# Mutating an antibody Fv against a Holliday junction resolvase

The target was a bacterial Holliday junction resolvase: MIRLTIPGEPVAKGRPRVLKTGTTYTPKKTKNYETLVKEIYVLQHNEPPMEGELFLELKAYFSIPKSAPKKKQAAMIREEIRPTKKPDIDNLVKTVTDALNTLAYRDDSQIVEARVGKYYSEQPRVEIIIQSIEKGEAI

The starting Fv, numbered sequentially along each chain, was: VH: QVQLVQSGAEVKKPGASVKVSCKASGYTFLKFAMEWVRQAPRQGLEWMGEIIPVINYTRLNQKFKDRVTMTRDTSTSTVYMELSSLRSEDTAVYYCARLDTRLGFDYWGQGTLVTVSS VL: DIVMTQTPLSLSVTPGQPASISCRSSQSLSEYSKLSTVYWYLHKPGQPPQLLIYEVSKRASGVPDRFSGSGSGTDFTLKISRVEAEDVGVYYCMQFYEFPITFGGGTKVEIK

All structures and effects on binding described here were computed by a prediction model, and none was measured.

## Design 1: heavy Lys31→Trp

Heavy Lys31, in CDR-H1, rested against Asn46 in a target loop. With tryptophan in its place, computed binding was far weaker than for the starting design. The model could no longer place the antibody reliably, so there were no new contacts to interpret. A bulky ring may be a poor substitute for a flexible, charged side chain beside this polar residue.

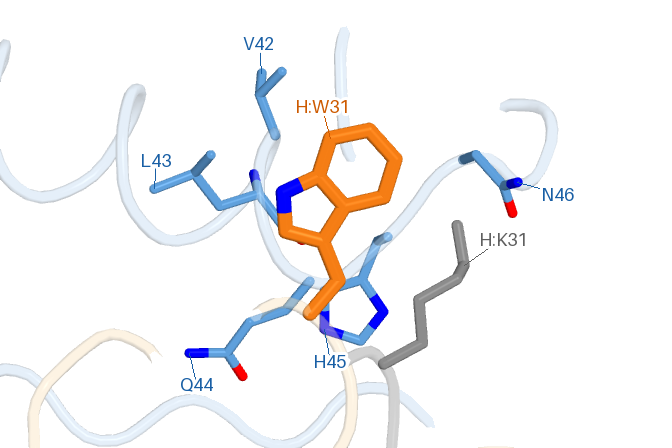
Heavy Lys31→Trp, with the old side chain in gray, the new one in orange and target residues Val42 through Asn46 in blue. In every panel, a dashed line is a polar contact in that particular model; the text counts only contacts that most of the models share.

## Design 2: heavy Lys31→Ile + light Lys34→Ser

This design changed heavy Lys31 together with light Lys34, a CDR-L1 residue that lay against the target's Phe55 and formed a salt bridge with its Glu57, close to the like charge of its Arg115. The variant was predicted to bind far less avidly than the starting design. No dependable binding geometry emerged, and either mutation could have been responsible.

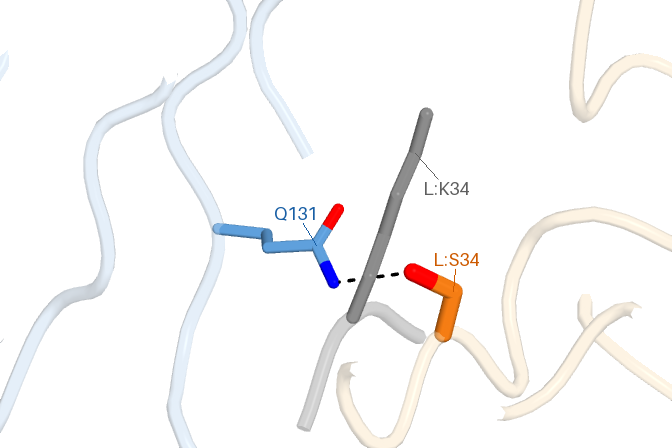
Light Lys34→Ser near target Gln131, with the earlier binder overlaid on the new pose.

## Design 3: heavy Leu103→Val + light Lys34→Phe

Heavy Leu103, in CDR-H3, had no consistent contact with the target, while light Lys34 was paired with target Glu57. Per the model, binding moved sharply downward after the two mutations, and the antibody's position became uncertain. Losing the salt bridge was a plausible cause, although this pair could not exclude an effect of valine on the shape of CDR-H3.

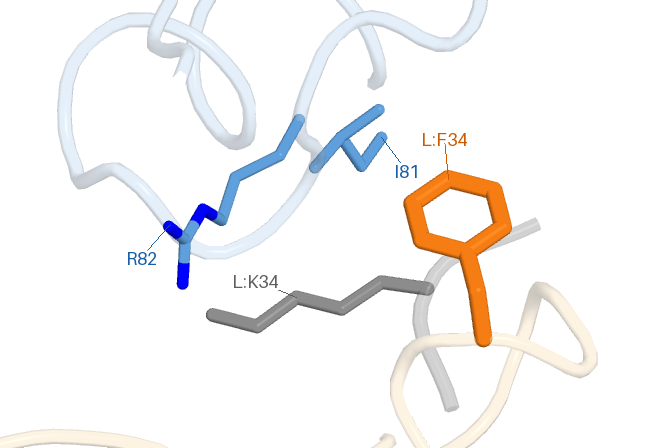
Light Lys34→Phe near target Ile81 and Arg82, with the earlier binder overlaid on the new pose.

## Design 4: light Lys34→Asp

Here light Lys34 changed alone, reversing the charge that faced target Glu57. The calculation gave much weaker binding, with no trustworthy arrangement of the complex. Aspartate would put one carboxylate near another, and the chance to attract nearby target Arg115 apparently did not compensate.

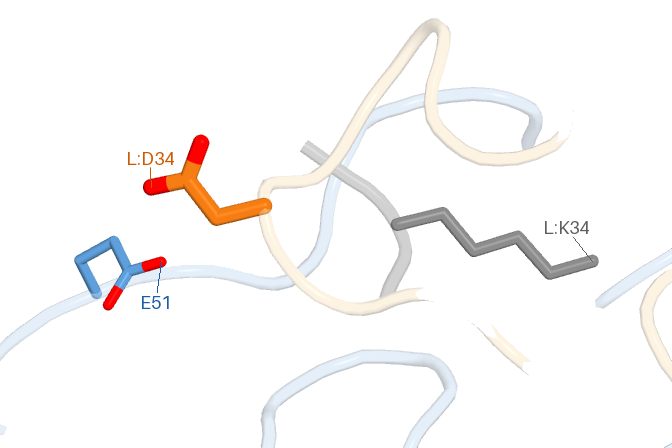
Light Lys34→Asp near target Glu51, with the earlier binder overlaid on the new pose.

## Design 5: light Lys34→Thr + light Phe96→Lys

Alongside light Lys34, this design replaced light Phe96 in CDR-L3, which leaned on target Arg3 and hydrogen-bonded to it through the backbone. The variant was expected to bind much less avidly than the starting design, and the model did not settle on a placement. The pair removed a positive charge beside an acid and added one beside an arginine, either of which might have hurt.

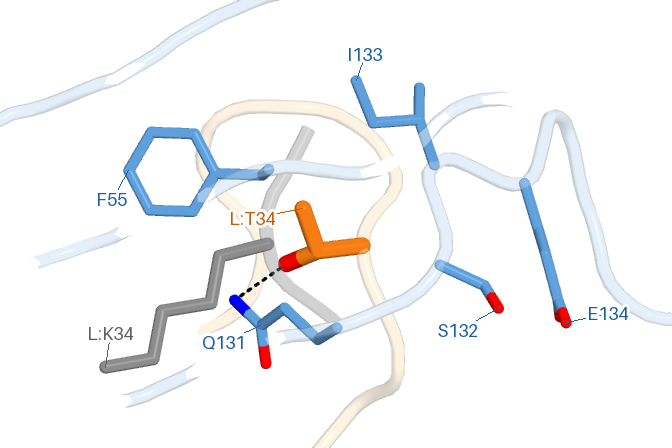
Light Lys34→Thr near target Phe55 and Gln131 through Glu134, with the earlier binder overlaid on the new pose.

## Design 6: heavy Thr101→Tyr

Heavy Thr101, in CDR-H3, touched the target's loop residue His45. Modelled binding fell steeply with tyrosine there. The complex was too uncertain to show why, but the ring may have needed more room than the site offered.

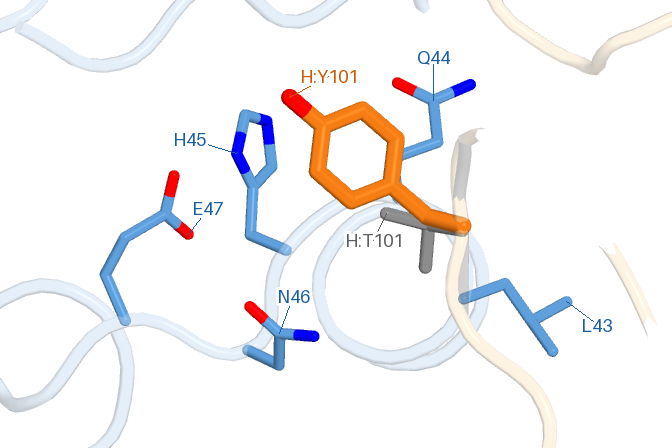
Heavy Thr101→Tyr near target Leu43 through Glu47, with the earlier binder overlaid on the new pose.

## Design 7: light Lys34→Phe

This design isolated one mutation from Design 3, replacing the lysine that met target Phe55 and Glu57. Computed binding was far weaker, again without a reliable pose. The light-chain change was therefore enough to produce a large loss without heavy Leu103→Val. Any aromatic packing with target Phe55 seemingly could not replace the charge pair.

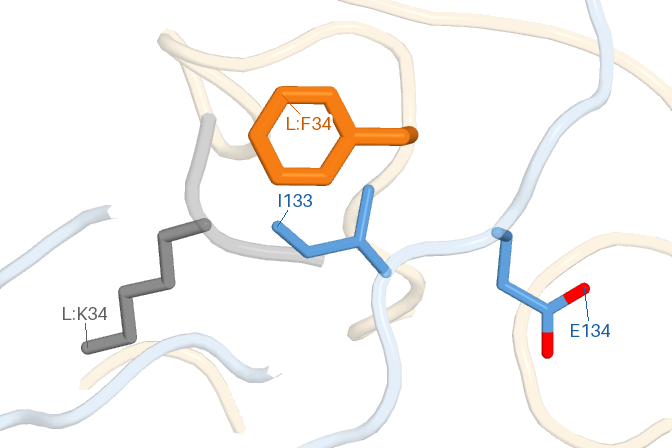
Light Lys34→Phe near target Ile133 and Glu134, with the earlier binder overlaid on the new pose.

## Design 8: light Phe99→Asn

Light Phe99, in CDR-L3, only grazed target Arg3. The asparagine variant was predicted to bind more avidly than the starting design. It became the best design so far, and the mutation was carried forward.

Light Asn99 made no lasting contact with the target. Elsewhere, heavy Arg59 traded one like-charged neighbor, target Arg125, for another, target Arg3. Heavy Tyr57 lost its hydrogen bond to target Gln123, and light Phe96 lost its backbone bond to target Arg3. These shifts did not explain the gain.

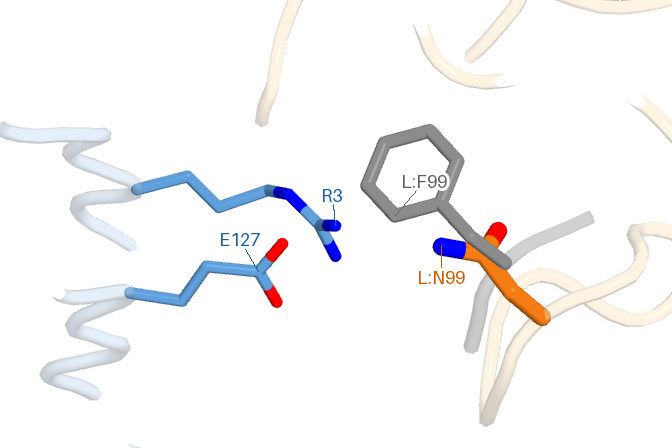
Light Phe99→Asn with target Arg3 and Glu127.

## Design 9: light Lys34→Ser

In the design carrying light Asn99, light Lys34 still touched target Phe55 and paired with target Glu57. Per the model, serine sent binding far below the best design so far, leaving the docking unresolved. Acidic, aromatic and small polar replacements had now each fared badly alone, which suggested that lysine's positive charge and reach were what mattered.

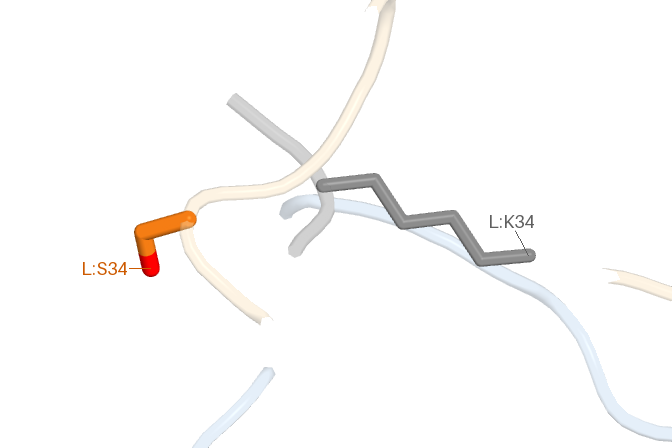
Light Lys34→Ser, with the earlier binder overlaid on the new pose and no target residue near enough to draw.

## Design 10: heavy Thr101→Asp

In the best design so far, heavy Thr101 hydrogen-bonded to the backbone of target Met1. The calculation gave tighter binding with aspartate, and this mutation was kept alongside light Phe99→Asn.

Heavy Asp101 nestled against target Ile2 and Arg3 and hydrogen-bonded to the backbone of the latter. Light Ser33 gained contact with target Phe55 but lost a backbone bond with target Glu134, while light Lys34 added packing against its salt-bridge partner. A short hydrogen-bond acceptor probably suited the target's first strand in a way that bulky tyrosine had not. The negative charge may also have helped near target Arg3, though no salt bridge appeared there.

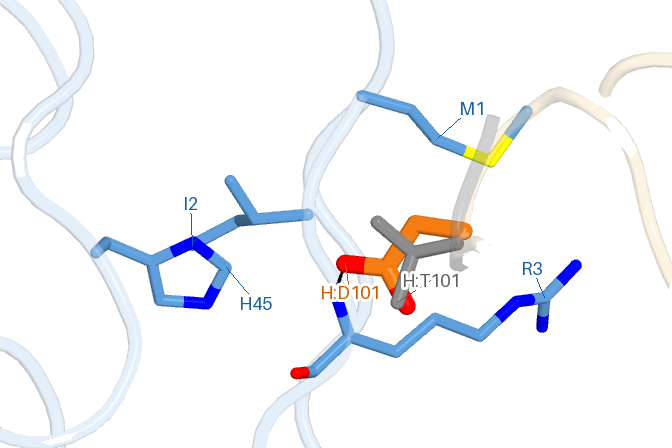
Heavy Thr101→Asp with target Met1, Ile2, Arg3 and His45.

## Design 11: heavy Lys31→Phe + light Lys34→His

Heavy Lys31 now lay against target Gln44, and light Lys34 retained its contacts with target Phe55 and Glu57. The double variant was expected to bind far less avidly than the best design so far. It yielded no credible pose. Histidine, shorter than lysine and mostly neutral, would probably sustain the salt bridge poorly, but its effect could not be separated from that of the heavy-chain mutation.

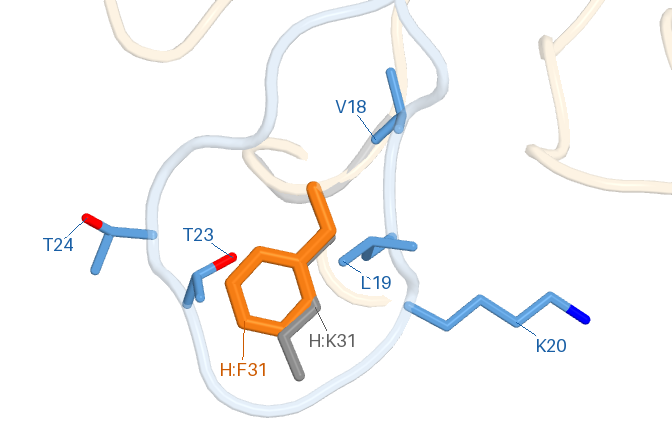
Heavy Lys31→Phe near target Val18, Leu19, Lys20, Thr23 and Thr24, with the earlier binder overlaid on the new pose.

## Design 12: heavy Phe32→Tyr

Heavy Phe32, in CDR-H1, had no regular partner on the target. Modelled binding moved neither up nor down appreciably with tyrosine, and the mutation was not kept.

The new side chain found no partner either, which may be why its hydroxyl mattered little. Heavy Val54 gained a backbone hydrogen bond with target Tyr25, and heavy Thr74 touched target Thr24, without any clear net benefit.

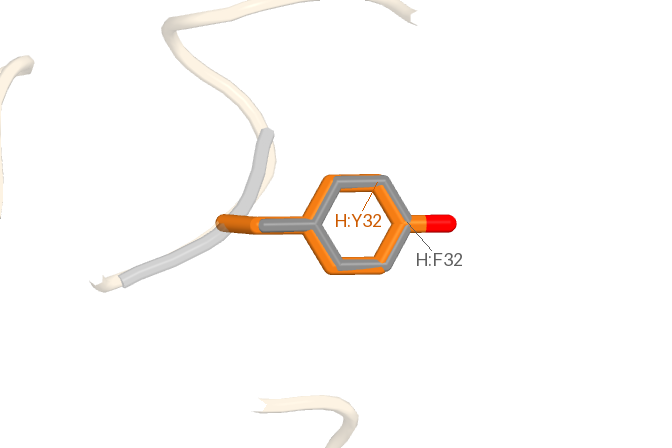
Heavy Phe32→Tyr, with no target residue near enough to draw.

## Design 13: light Tyr32→Trp

Light Tyr32, in CDR-L1, sat against target Phe55 and Arg115. Computed binding was essentially unaltered with tryptophan, so tyrosine stayed. The larger ring preserved both contacts and also reached target Glu113, suggesting that either aromatic residue could cover the useful part of this patch.

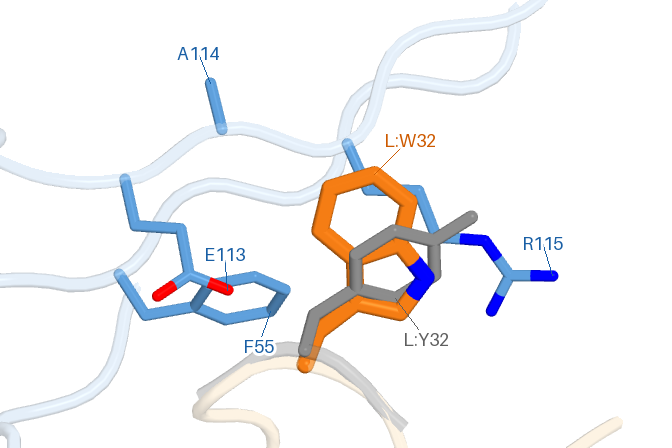
Light Tyr32→Trp with target Phe55, Glu113, Ala114 and Arg115.

## Design 14: heavy Tyr57→Phe + light Phe96→Leu

Heavy Tyr57, in CDR-H2, contacted target Thr5, Gln123 and Arg125, with a hydrogen bond to the last. Light Phe96 lay against target Arg3 and had regained its backbone bond to it. The variant was predicted to bind more avidly than the best design so far, and both mutations were carried forward.

Heavy Phe57 stayed against target Gln123 and Arg125, giving up the hydrogen bond and the contact with target Thr5. Light Leu96 retained only the backbone bond to target Arg3. The heavy-chain hydroxyl and the light-chain ring thus seemed dispensable, but the contacts did not account for the improvement, and neither mutation could be credited alone.

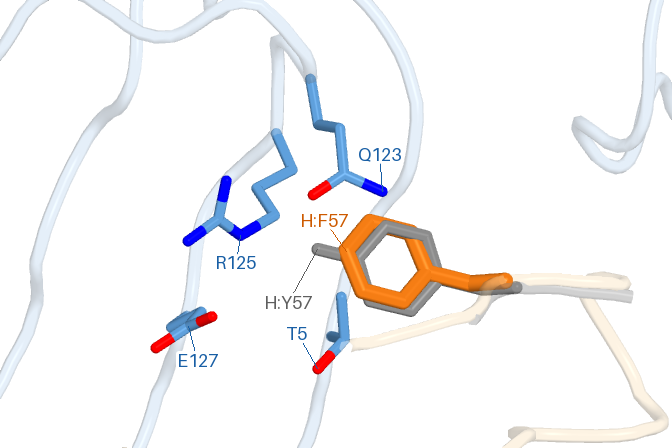
Heavy Tyr57→Phe with target Thr5, Gln123, Arg125 and Glu127.

## Design 15: heavy Lys31→Leu + light Leu35→Thr

Heavy Lys31 touched target Gln44 and hydrogen-bonded to target Asn46, while the backbone of light Leu35, in CDR-L1, bonded to target Gln131. Per the model, binding dropped far below the best design so far, and the antibody could not be placed with confidence. Leucine's side chain cannot form hydrogen bonds, and threonine might have disturbed CDR-L1, so either mutation could have contributed.

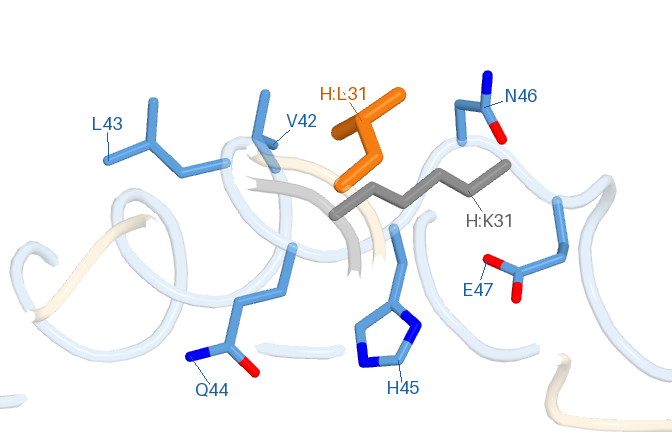
Heavy Lys31→Leu with target Val42 through Glu47.

## The best design overall

Design 14 ranked highest, with predicted binding far better than at the start and a confidently modelled interface. It carried heavy Tyr57→Phe + heavy Thr101→Asp + light Phe96→Leu + light Phe99→Asn.

Its sequence was: VH: QVQLVQSGAEVKKPGASVKVSCKASGYTFLKFAMEWVRQAPRQGLEWMGEIIPVINFTRLNQKFKDRVTMTRDTSTSTVYMELSSLRSEDTAVYYCARLDDRLGFDYWGQGTLVTVSS VL: DIVMTQTPLSLSVTPGQPASISCRSSQSLSEYSKLSTVYWYLHKPGQPPQLLIYEVSKRASGVPDRFSGSGSGTDFTLKISRVEAEDVGVYYCMQLYENPITFGGGTKVEIK

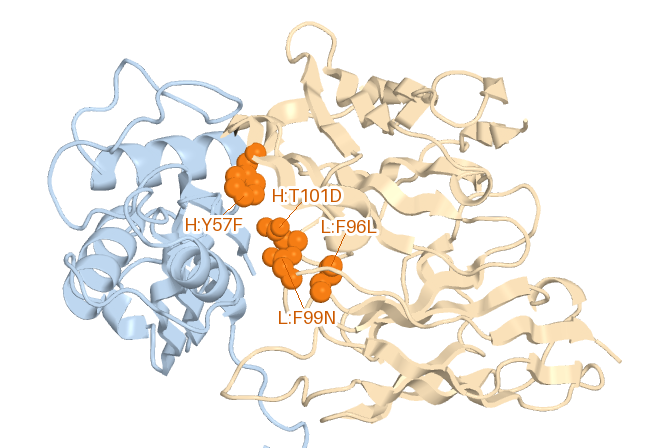
The whole final complex, with the target in pale blue, the binder in pale orange and side chains that differ from the start as orange spheres.

## What this target wants from a binder

The predictions most consistently favored lysine at light 34, reaching across target Phe55 to pair with target Glu57. Around it, the best design had an aromatic ring at light 32, hydrogen bonds from light Ser33 to target Glu113 and a backbone bond from light Leu35 to target Gln131. Light Lys58 and Glu98 added salt bridges with target Glu134 and Arg115, respectively, though neither was varied.

On the heavy chain, the predictions favored lysine at 31, beside target Gln44 and Asn46, and a compact aspartate at 101, bonded to the backbone of target Arg3. CDR-H2 supplied nonpolar side chains: heavy Ile52, Val54 and Ile55 covered a patch including target Thr5, Pro7, Ile40 and Leu43, and heavy Phe57 lay on target Gln123 and Arg125. Heavy Arg59 paired with target Glu127. Of these CDR-H2 positions, only 57 was varied.

In CDR-L3, the model preferred asparagine to phenylalanine at light 99, and favored leucine at light 96 in combination with heavy Phe57. The clearest things to avoid were replacing light Lys34 and putting a large ring at heavy 31 or 101. Other hydrophobic residues at heavy 31 and lysine at light 96 were also suspect, but were tried only alongside other mutations.